The starting design is a 115-residue nanobody that has no settled placement on its target, the Holliday junction resolvase of Saprospira (possibly a single domain of it). Structures and effects on binding alike come from computation here, and none has been measured.

Target: MRKILIAVIGKPASVQSNGKRRERWKGEIRKEAKKILAKRKDLPSEKEMELSISYYYHRETDLDTDNIIKPIQDALNGAVYLDDKQVKKVSAHGRNIYDIQDIRGAKAYLIRCFQEAFRQEKDFISITIEAYELQTRLS

Starting nanobody: EVQLVESGGGLVQTGDSLRLSCAASGSILDDDLMAWFRQAPGKQRELVARVVGDGDTVYADFAKVRFTISRDTAKQTVYLQMSSLRPEDTAVYYCAVWSDSGLYWGQGTQVTVSS

The two are predicted to dock like this:
């Protein structure tokens, strides 16, 4: 399965955000996922998935990285996969946008989002979805 | 909220045609994605066809030649024209809508193709 990359400008909602804030944020993710779904005949996928989230912030943030996972995971249900149980690995990390010094090798789409967010002094999120590889080593 | 109602299923013979309809209630945007899925007994639900906007369509390989998806935006309705039906097309056919507010499914309509 080809890797999926979604980038959204803005501060993510957390599980502790009010319901209206969470649904608006999920809607932003769904808008981007819908564009991908329109072009891909292999989605939604039945495969097991790995979800990787990068939150790029401009200022010190009190958002816990684990609290931003569930709204994003819920928003992808039905577009990328049919059941949250397909997600076998989830990672999330926060990165200060001013610590980014090298963009070589990044996809053009991600670079455009980074530059736009930097110019507007806004946060952004990147979301990568890919097939989960069977893990046979105890670790 | 979006509610979906499928119709047009039934029992037919190999080689017959059927037209499925799915009417949506509530707000659907022109760029929302509408689709047909099917699920045969003991199998996973699979995409049949989908359409977004003014007719940007995707078909599963088994459907490309024999099935046509279409959309009437004014009626908020999506259709699946099925031709040259085969016993392996026997399944429950589900309508789906992807919108900014979420994923919505219909109740399904049974299509049974006898040999």
């Amino acid at each position: 399965m080809r890797k999926i990359l979604i980038a959204v400008i803005g501060k993510p909602a957390s599980v502790q955000s009010n319901g209206k804030r969470r649904e608006r944020w999920k809607g932003e993710i769904r808008k981007e996922a819908k564009k991908i779904l329109a072009k891909r005949k292999d989605l939604p996928s039945e495969k097991e998935m790995e979800l990787s989230i990068s939150y790029y912030y401009h200022r010190e943030t009190d958002l816990d990285t684990d609290n931003i996972i569930k709204p994003i995971q819920d928003a992808l249900n039905g577009a990328v996969y049919l059941d949250d149980k397909q997600v076998k690995k989830v990672s999330a990390h926060g990165r200060n946008i001013y610590d980014i010094q090298d963009i070589r090798g990044a996809k053009a789409y991600l670079i455009r989002c980074f530059q736009e967010a930097f110019r507007q002094e806004k946060d952004f999120i990147s979301i990568t979805i890919e097939a989960y590889e069977l893990q046979t080593r105890l670790s | 909220e979006v509610q979906l109602v499928e119709s047009g299923g039934g029992l037919v013979q190999t080689g017959d045609s059927l037209r499925l309809s799915c009417a949506a209630s509530g707000s659907i945007l022109d760029d929302d994605l509408m689709a047909w899925f099917r699920q045969a007994p003991g199998k996973q639900r699979e995409l049949v066809a989908r359409v977004v906007g003014d007719g940007d369509t995707v078909y599963a390989d088994f459907a490309k030649v024999r099935f046509t998806i279409s959309r009437d935006t004014a009626k908020q309705t999506v259709y699946l024209q099925m031709s040259s039906l085969r016993p392996e097309d026997t399944a429950v056919y589900y309508c789906a809508v992807w919108s900014d507010s979420g994923l919505y499914w219909g109740q399904g309509t049974q299509v049974t193709v006898s040999s």

Residues are numbered sequentially along each chain, without an antibody numbering scheme. Mutations are always in the nanobody, and each mutant is built from and compared with the incumbent, the best design so far.

G102M, in CDR3, is predicted to weaken binding. Methionine adds a flexible hydrophobic side chain where there was none, but neither version docks convincingly, so no contact can account for the difference.

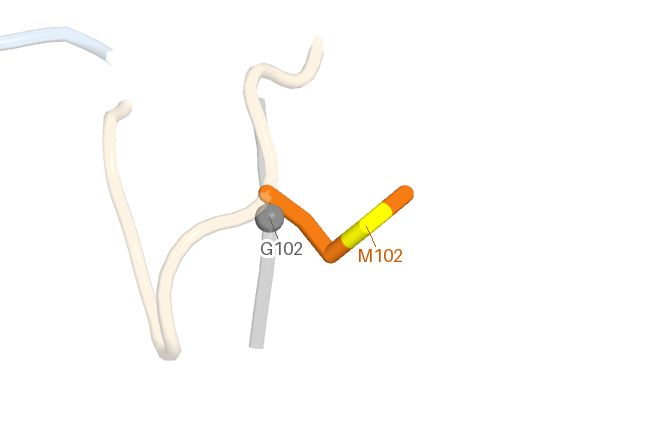
G102M, with no target residue near enough to draw; close-ups show old side chains in gray, new ones in orange and target residues in blue. Each close-up shows one of several predicted models, with close polar atoms joined by dashes; the description keeps to bonds found in a majority of the models.

D100Y, also in CDR3, gives a poorer predicted binder. Exchanging a carboxylate for an aromatic ring removes a negative charge and leaves the placement as uncertain as before.

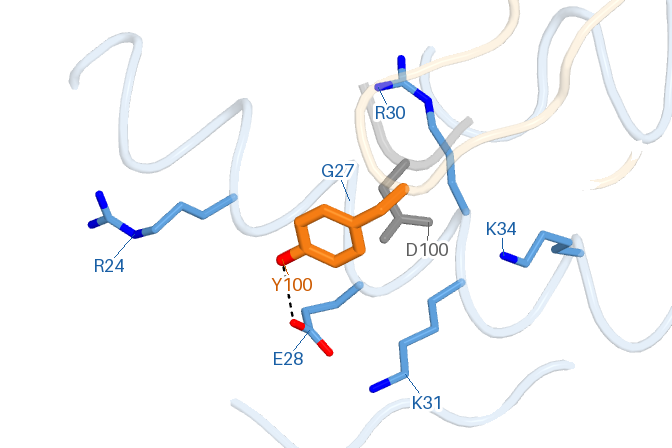
D100Y with target residues including R30, K31 and K34.

R50E+G102E is expected to hurt. It reverses a charge in CDR2 and adds an acid to CDR3, yet the nanobody still finds no definite site, and the two effects cannot be separated.

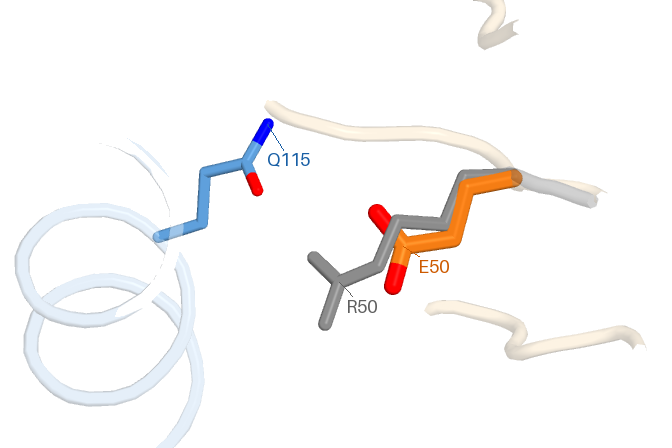
R50E with target Q115, the old binder laid onto the new pose.

L103F is predicted to strengthen binding greatly. The leucine-bearing design had no reliable pose, whereas this one docks with its CDR3 phenylalanine against target R30, in a helix, and G78 and A79, in a loop. Glycine and alanine leave room for a flat ring to approach the backbone, which plausibly gives the nanobody an anchor. This mutant becomes the incumbent.

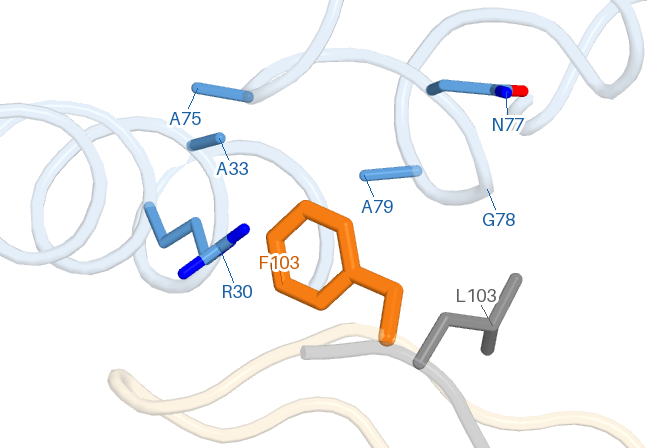
L103F with target residues including R30, G78 and A79.

D32E+D100Q is a much poorer predicted binder. In the incumbent, both D32 in CDR1 and D100 form salt bridges with target K34, and D100 also lies against target K31 and hydrogen-bonds through its backbone to target R30. The mutant lengthens one acid, neutralizes the other and no longer docks reliably. Disturbed charge pairing at K34 is a likely cause, though either mutation could be responsible.

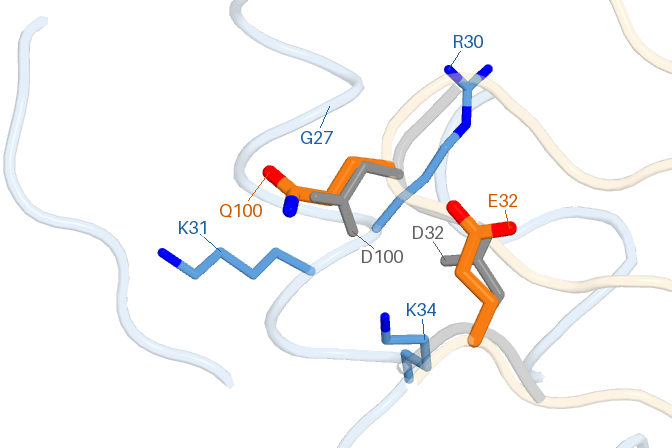
D32E+D100Q with target G27, R30, K31 and K34.

D32W+L33R is expected to hurt badly. The aspartate paired with target K34, while its CDR1 neighbour L33 rested on K34, L37 and A38 of the same helix. Tryptophan cannot make the salt bridge, and arginine brings positive charge to a partly hydrophobic, already basic surface. Either could explain why the pose dissolves.

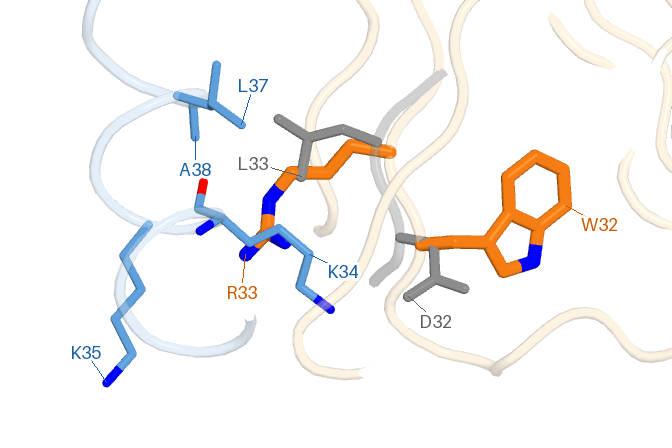
D32W+L33R laid onto the earlier pose, with target K34, K35, L37 and A38.

With L33S+F103M, predicted binding falls steeply and the placement becomes uncertain. Serine is too small and polar to reproduce leucine's packing on the target helix, and methionine lacks the ring that lay on target R30, G78 and A79. Two hydrophobic contacts change at once, so their shares of the loss are unknown.

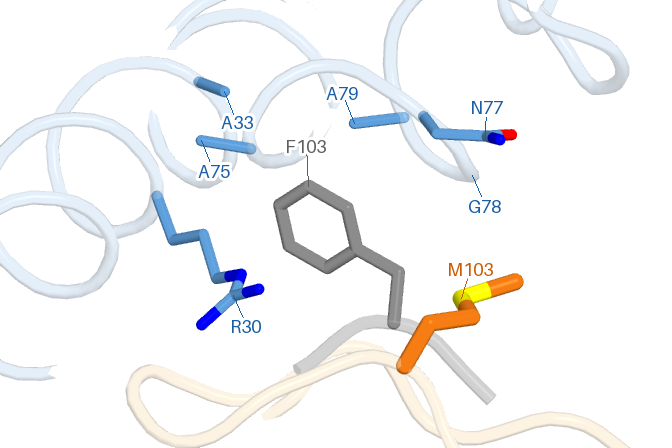
F103M with target residues including R30, G78 and A79.

D32L alone is predicted to weaken binding sharply. Leucine is branched like aspartate but cannot pair with target K34, and no dependable pose survives. This isolates position 32 and suggests that it needs a charged or polar group.

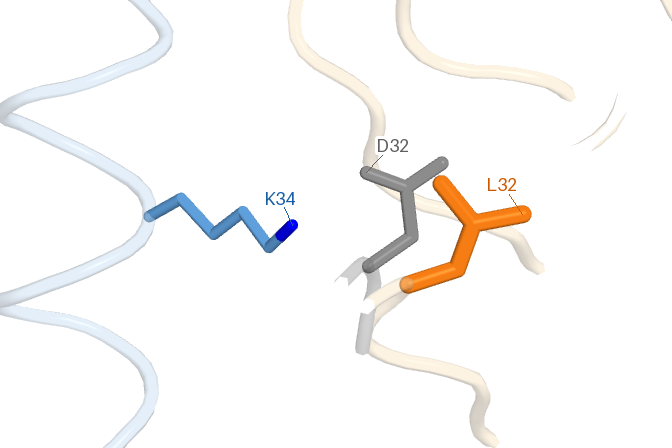
D32L with target K34.

S99G, in CDR3, makes a far better predicted binder. The serine only grazes target R30 and K34, and glycine does the same, so its contacts do not explain the gain. Glycine's backbone freedom may let the loop seat its neighbours more comfortably. S99G joins L103F in the incumbent.

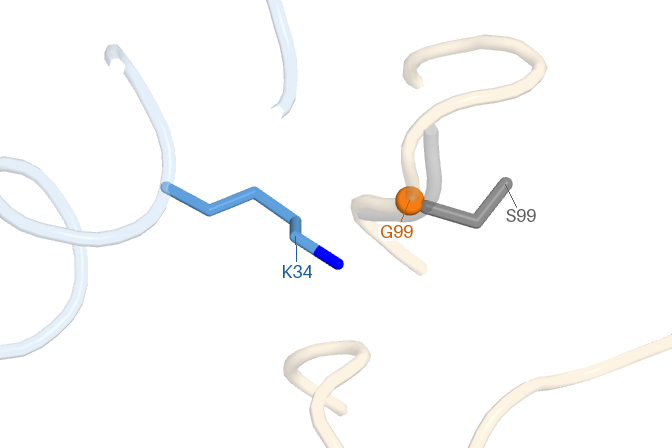
S99G with target K34.

D32G is expected to hurt severely. Removing the side chain removes the salt bridge to target K34, and the nanobody loses its defined position. Since glycine fares badly as leucine did, unwanted bulk is unlikely to be the whole explanation.

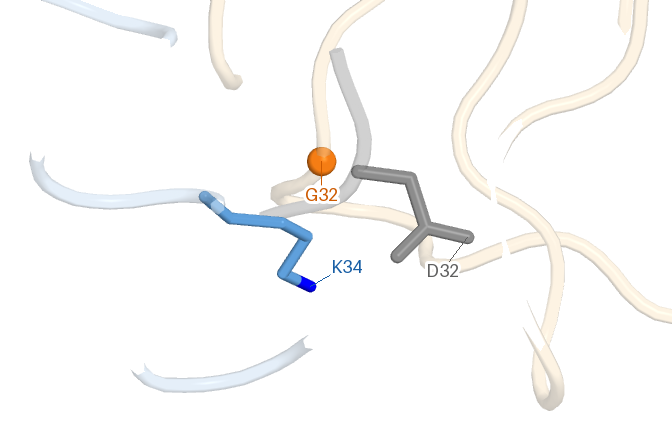
D32G laid onto the earlier pose, with target K34.

For W98N+S101F the prediction is much weaker binding. In CDR3, W98 covered target L37, P44 and A79, and S101 made a backbone hydrogen bond to target R30. Asparagine gives up most of that hydrophobic surface, while phenylalanine may crowd the loop. The mutant has no stable placement, and neither mutation can be singled out.

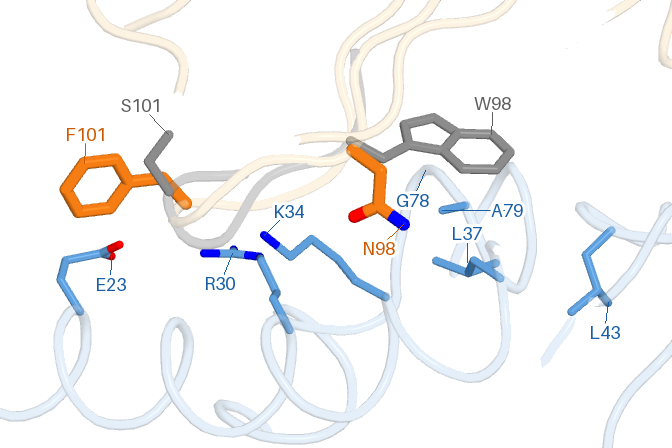
W98N+S101F laid onto the earlier pose, with target residues including R30, L37 and A79.

D32N is a far poorer predicted binder. Asparagine keeps nearly the size and shape of aspartate and can still hydrogen-bond, yet the pose built around the salt bridge to target K34 is no longer supported. Together with the leucine and glycine mutants, this points to the negative charge itself as what matters.

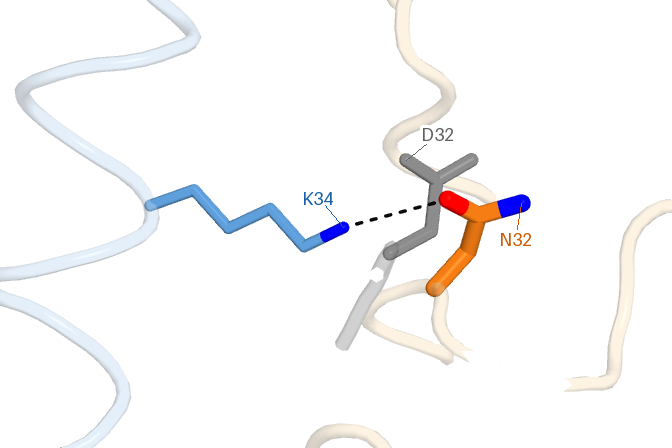
D32N with target K34.

G53S+F103L is predicted to weaken binding substantially, although the nanobody still docks. Position 53 in CDR2 has no consistent target contact with either residue. The incumbent's F103 reaches target R30, L37, L76, G78 and A79, whereas leucine touches only G78. Elsewhere, nanobody R50 trades its contacts with target A38 for packing on L37 and a hydrogen bond to the L43 backbone, and target K41 loses a hydrogen bond to the backbone of nanobody Y59 while gaining a salt bridge with nanobody D61. Loss of the ring is the likelier cause, given the effect of L103F alone, but G53S may contribute.

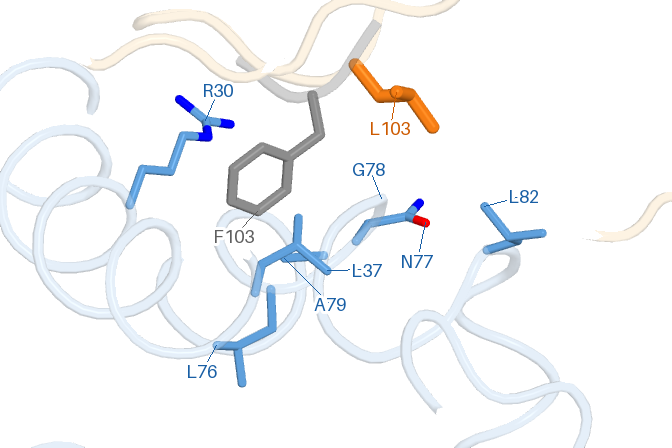
F103L with target residues including R30, L37, L76, G78 and A79.

R50S+F103N is expected to hurt considerably. R50 in CDR2 hydrogen-bonded to the target backbone at L37, A38 and R40 and lay against A38, where the helix gives way to a loop. Serine is probably too short to reach these groups, and asparagine is a small, polar substitute for the packed ring at 103. With both changed, the model offers no trustworthy pose.

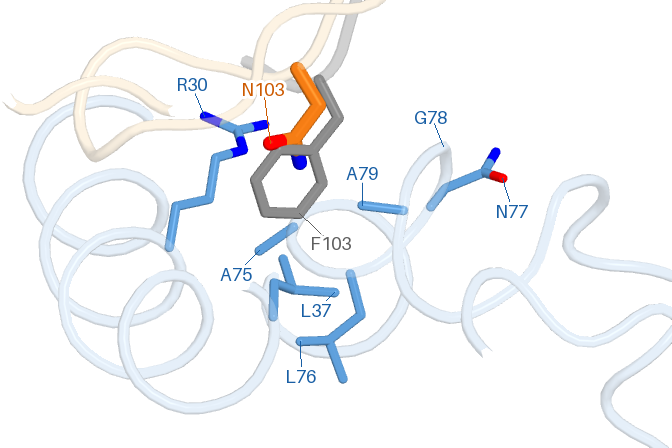
F103N laid onto the earlier pose, with target residues including R30, L37, G78 and A79.

L33V+W98Y is predicted to strengthen binding. Valine keeps leucine's contacts with target K34 and L37 but not A38. Tryptophan lay on target L37, P44 and A79; tyrosine leaves P44, packs against R30, A33, K34, L37, G78 and A79, and hydrogen-bonds to the backbone of A75. A slimmer ring with a hydroxyl appears well suited to this space between helix and loop.

The pose shifts as well. Nanobody F37 meets target L82, and R50 gains packing on target L37 and a hydrogen bond to the L43 backbone, while framework residues Q44 and R45 release target E46 and L47 releases target K41. The gain belongs to the pair of mutations, and both pass into the incumbent.

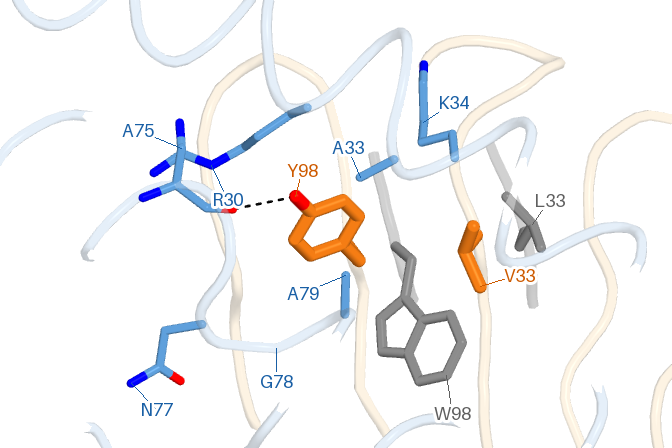
L33V+W98Y with target residues including R30, A33, K34, A75, G78 and A79.

Y98E yields a much poorer predicted binder, with no clear placement. Glutamate cannot reproduce the ring's packing between the target helix and loop, where tyrosine also bonded to the A75 backbone. Despite the nearby target R30 and K34, a charge seems unwelcome in this largely nonpolar recess.

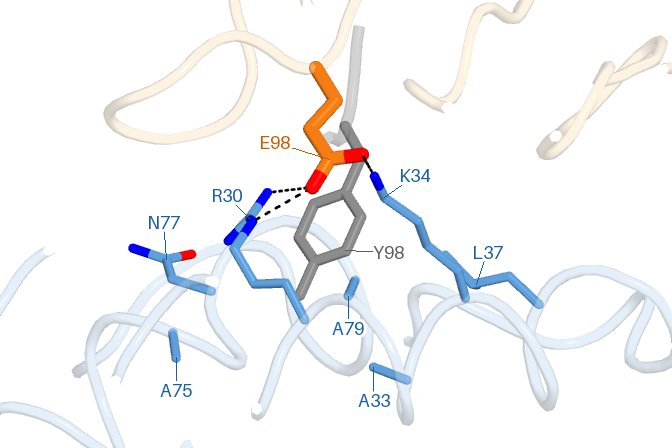
Y98E with target residues including R30, A33, K34, L37, A75 and A79.

The best design overall carries L33V+W98Y+S99G+L103F. It is a far better predicted binder than the starting nanobody, and its modelled interface is well defined.

Final nanobody: EVQLVESGGGLVQTGDSLRLSCAASGSILDDDVMAWFRQAPGKQRELVARVVGDGDTVYADFAKVRFTISRDTAKQTVYLQMSSLRPEDTAVYYCAVYGDSGFYWGQGTQVTVSS

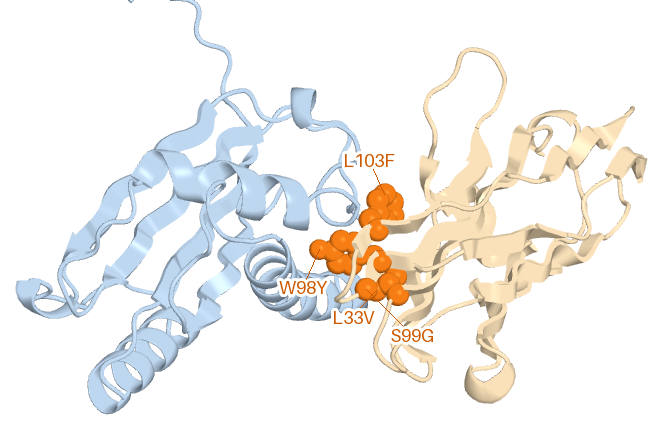
The final complex, with the target in pale blue, the nanobody in pale orange and the side chains that differ from the start as orange spheres.

The predictions favor a binder that matches the charge of the target helix from R30 to A38 and packs into the surface beside it. Nanobody D31, D32 and D100 all form salt bridges with target K34, and the evidence is strongest for aspartate at 32. Aromatic rings suit positions 98 and 103: tyrosine between the helix and target G78 and A79, with a hydrogen bond to the A75 backbone, and phenylalanine, which in the final pose rests on target G78 and L82. Glycine is preferred to serine between them at 99.

Around this core, a modest hydrophobic residue at 33 covers target K34 and L37, and the long arginine at 50 reaches the target backbone at L37, R40 and L43, although neither position was varied alone. Nanobody F37, V52, D56 and V58 add packing whose importance is untested. The predictions argue most clearly against removing the charge at 32 or placing an acid at 98 and, on the less direct evidence of paired mutations, against polar residues at 33 or non-aromatic ones at 103.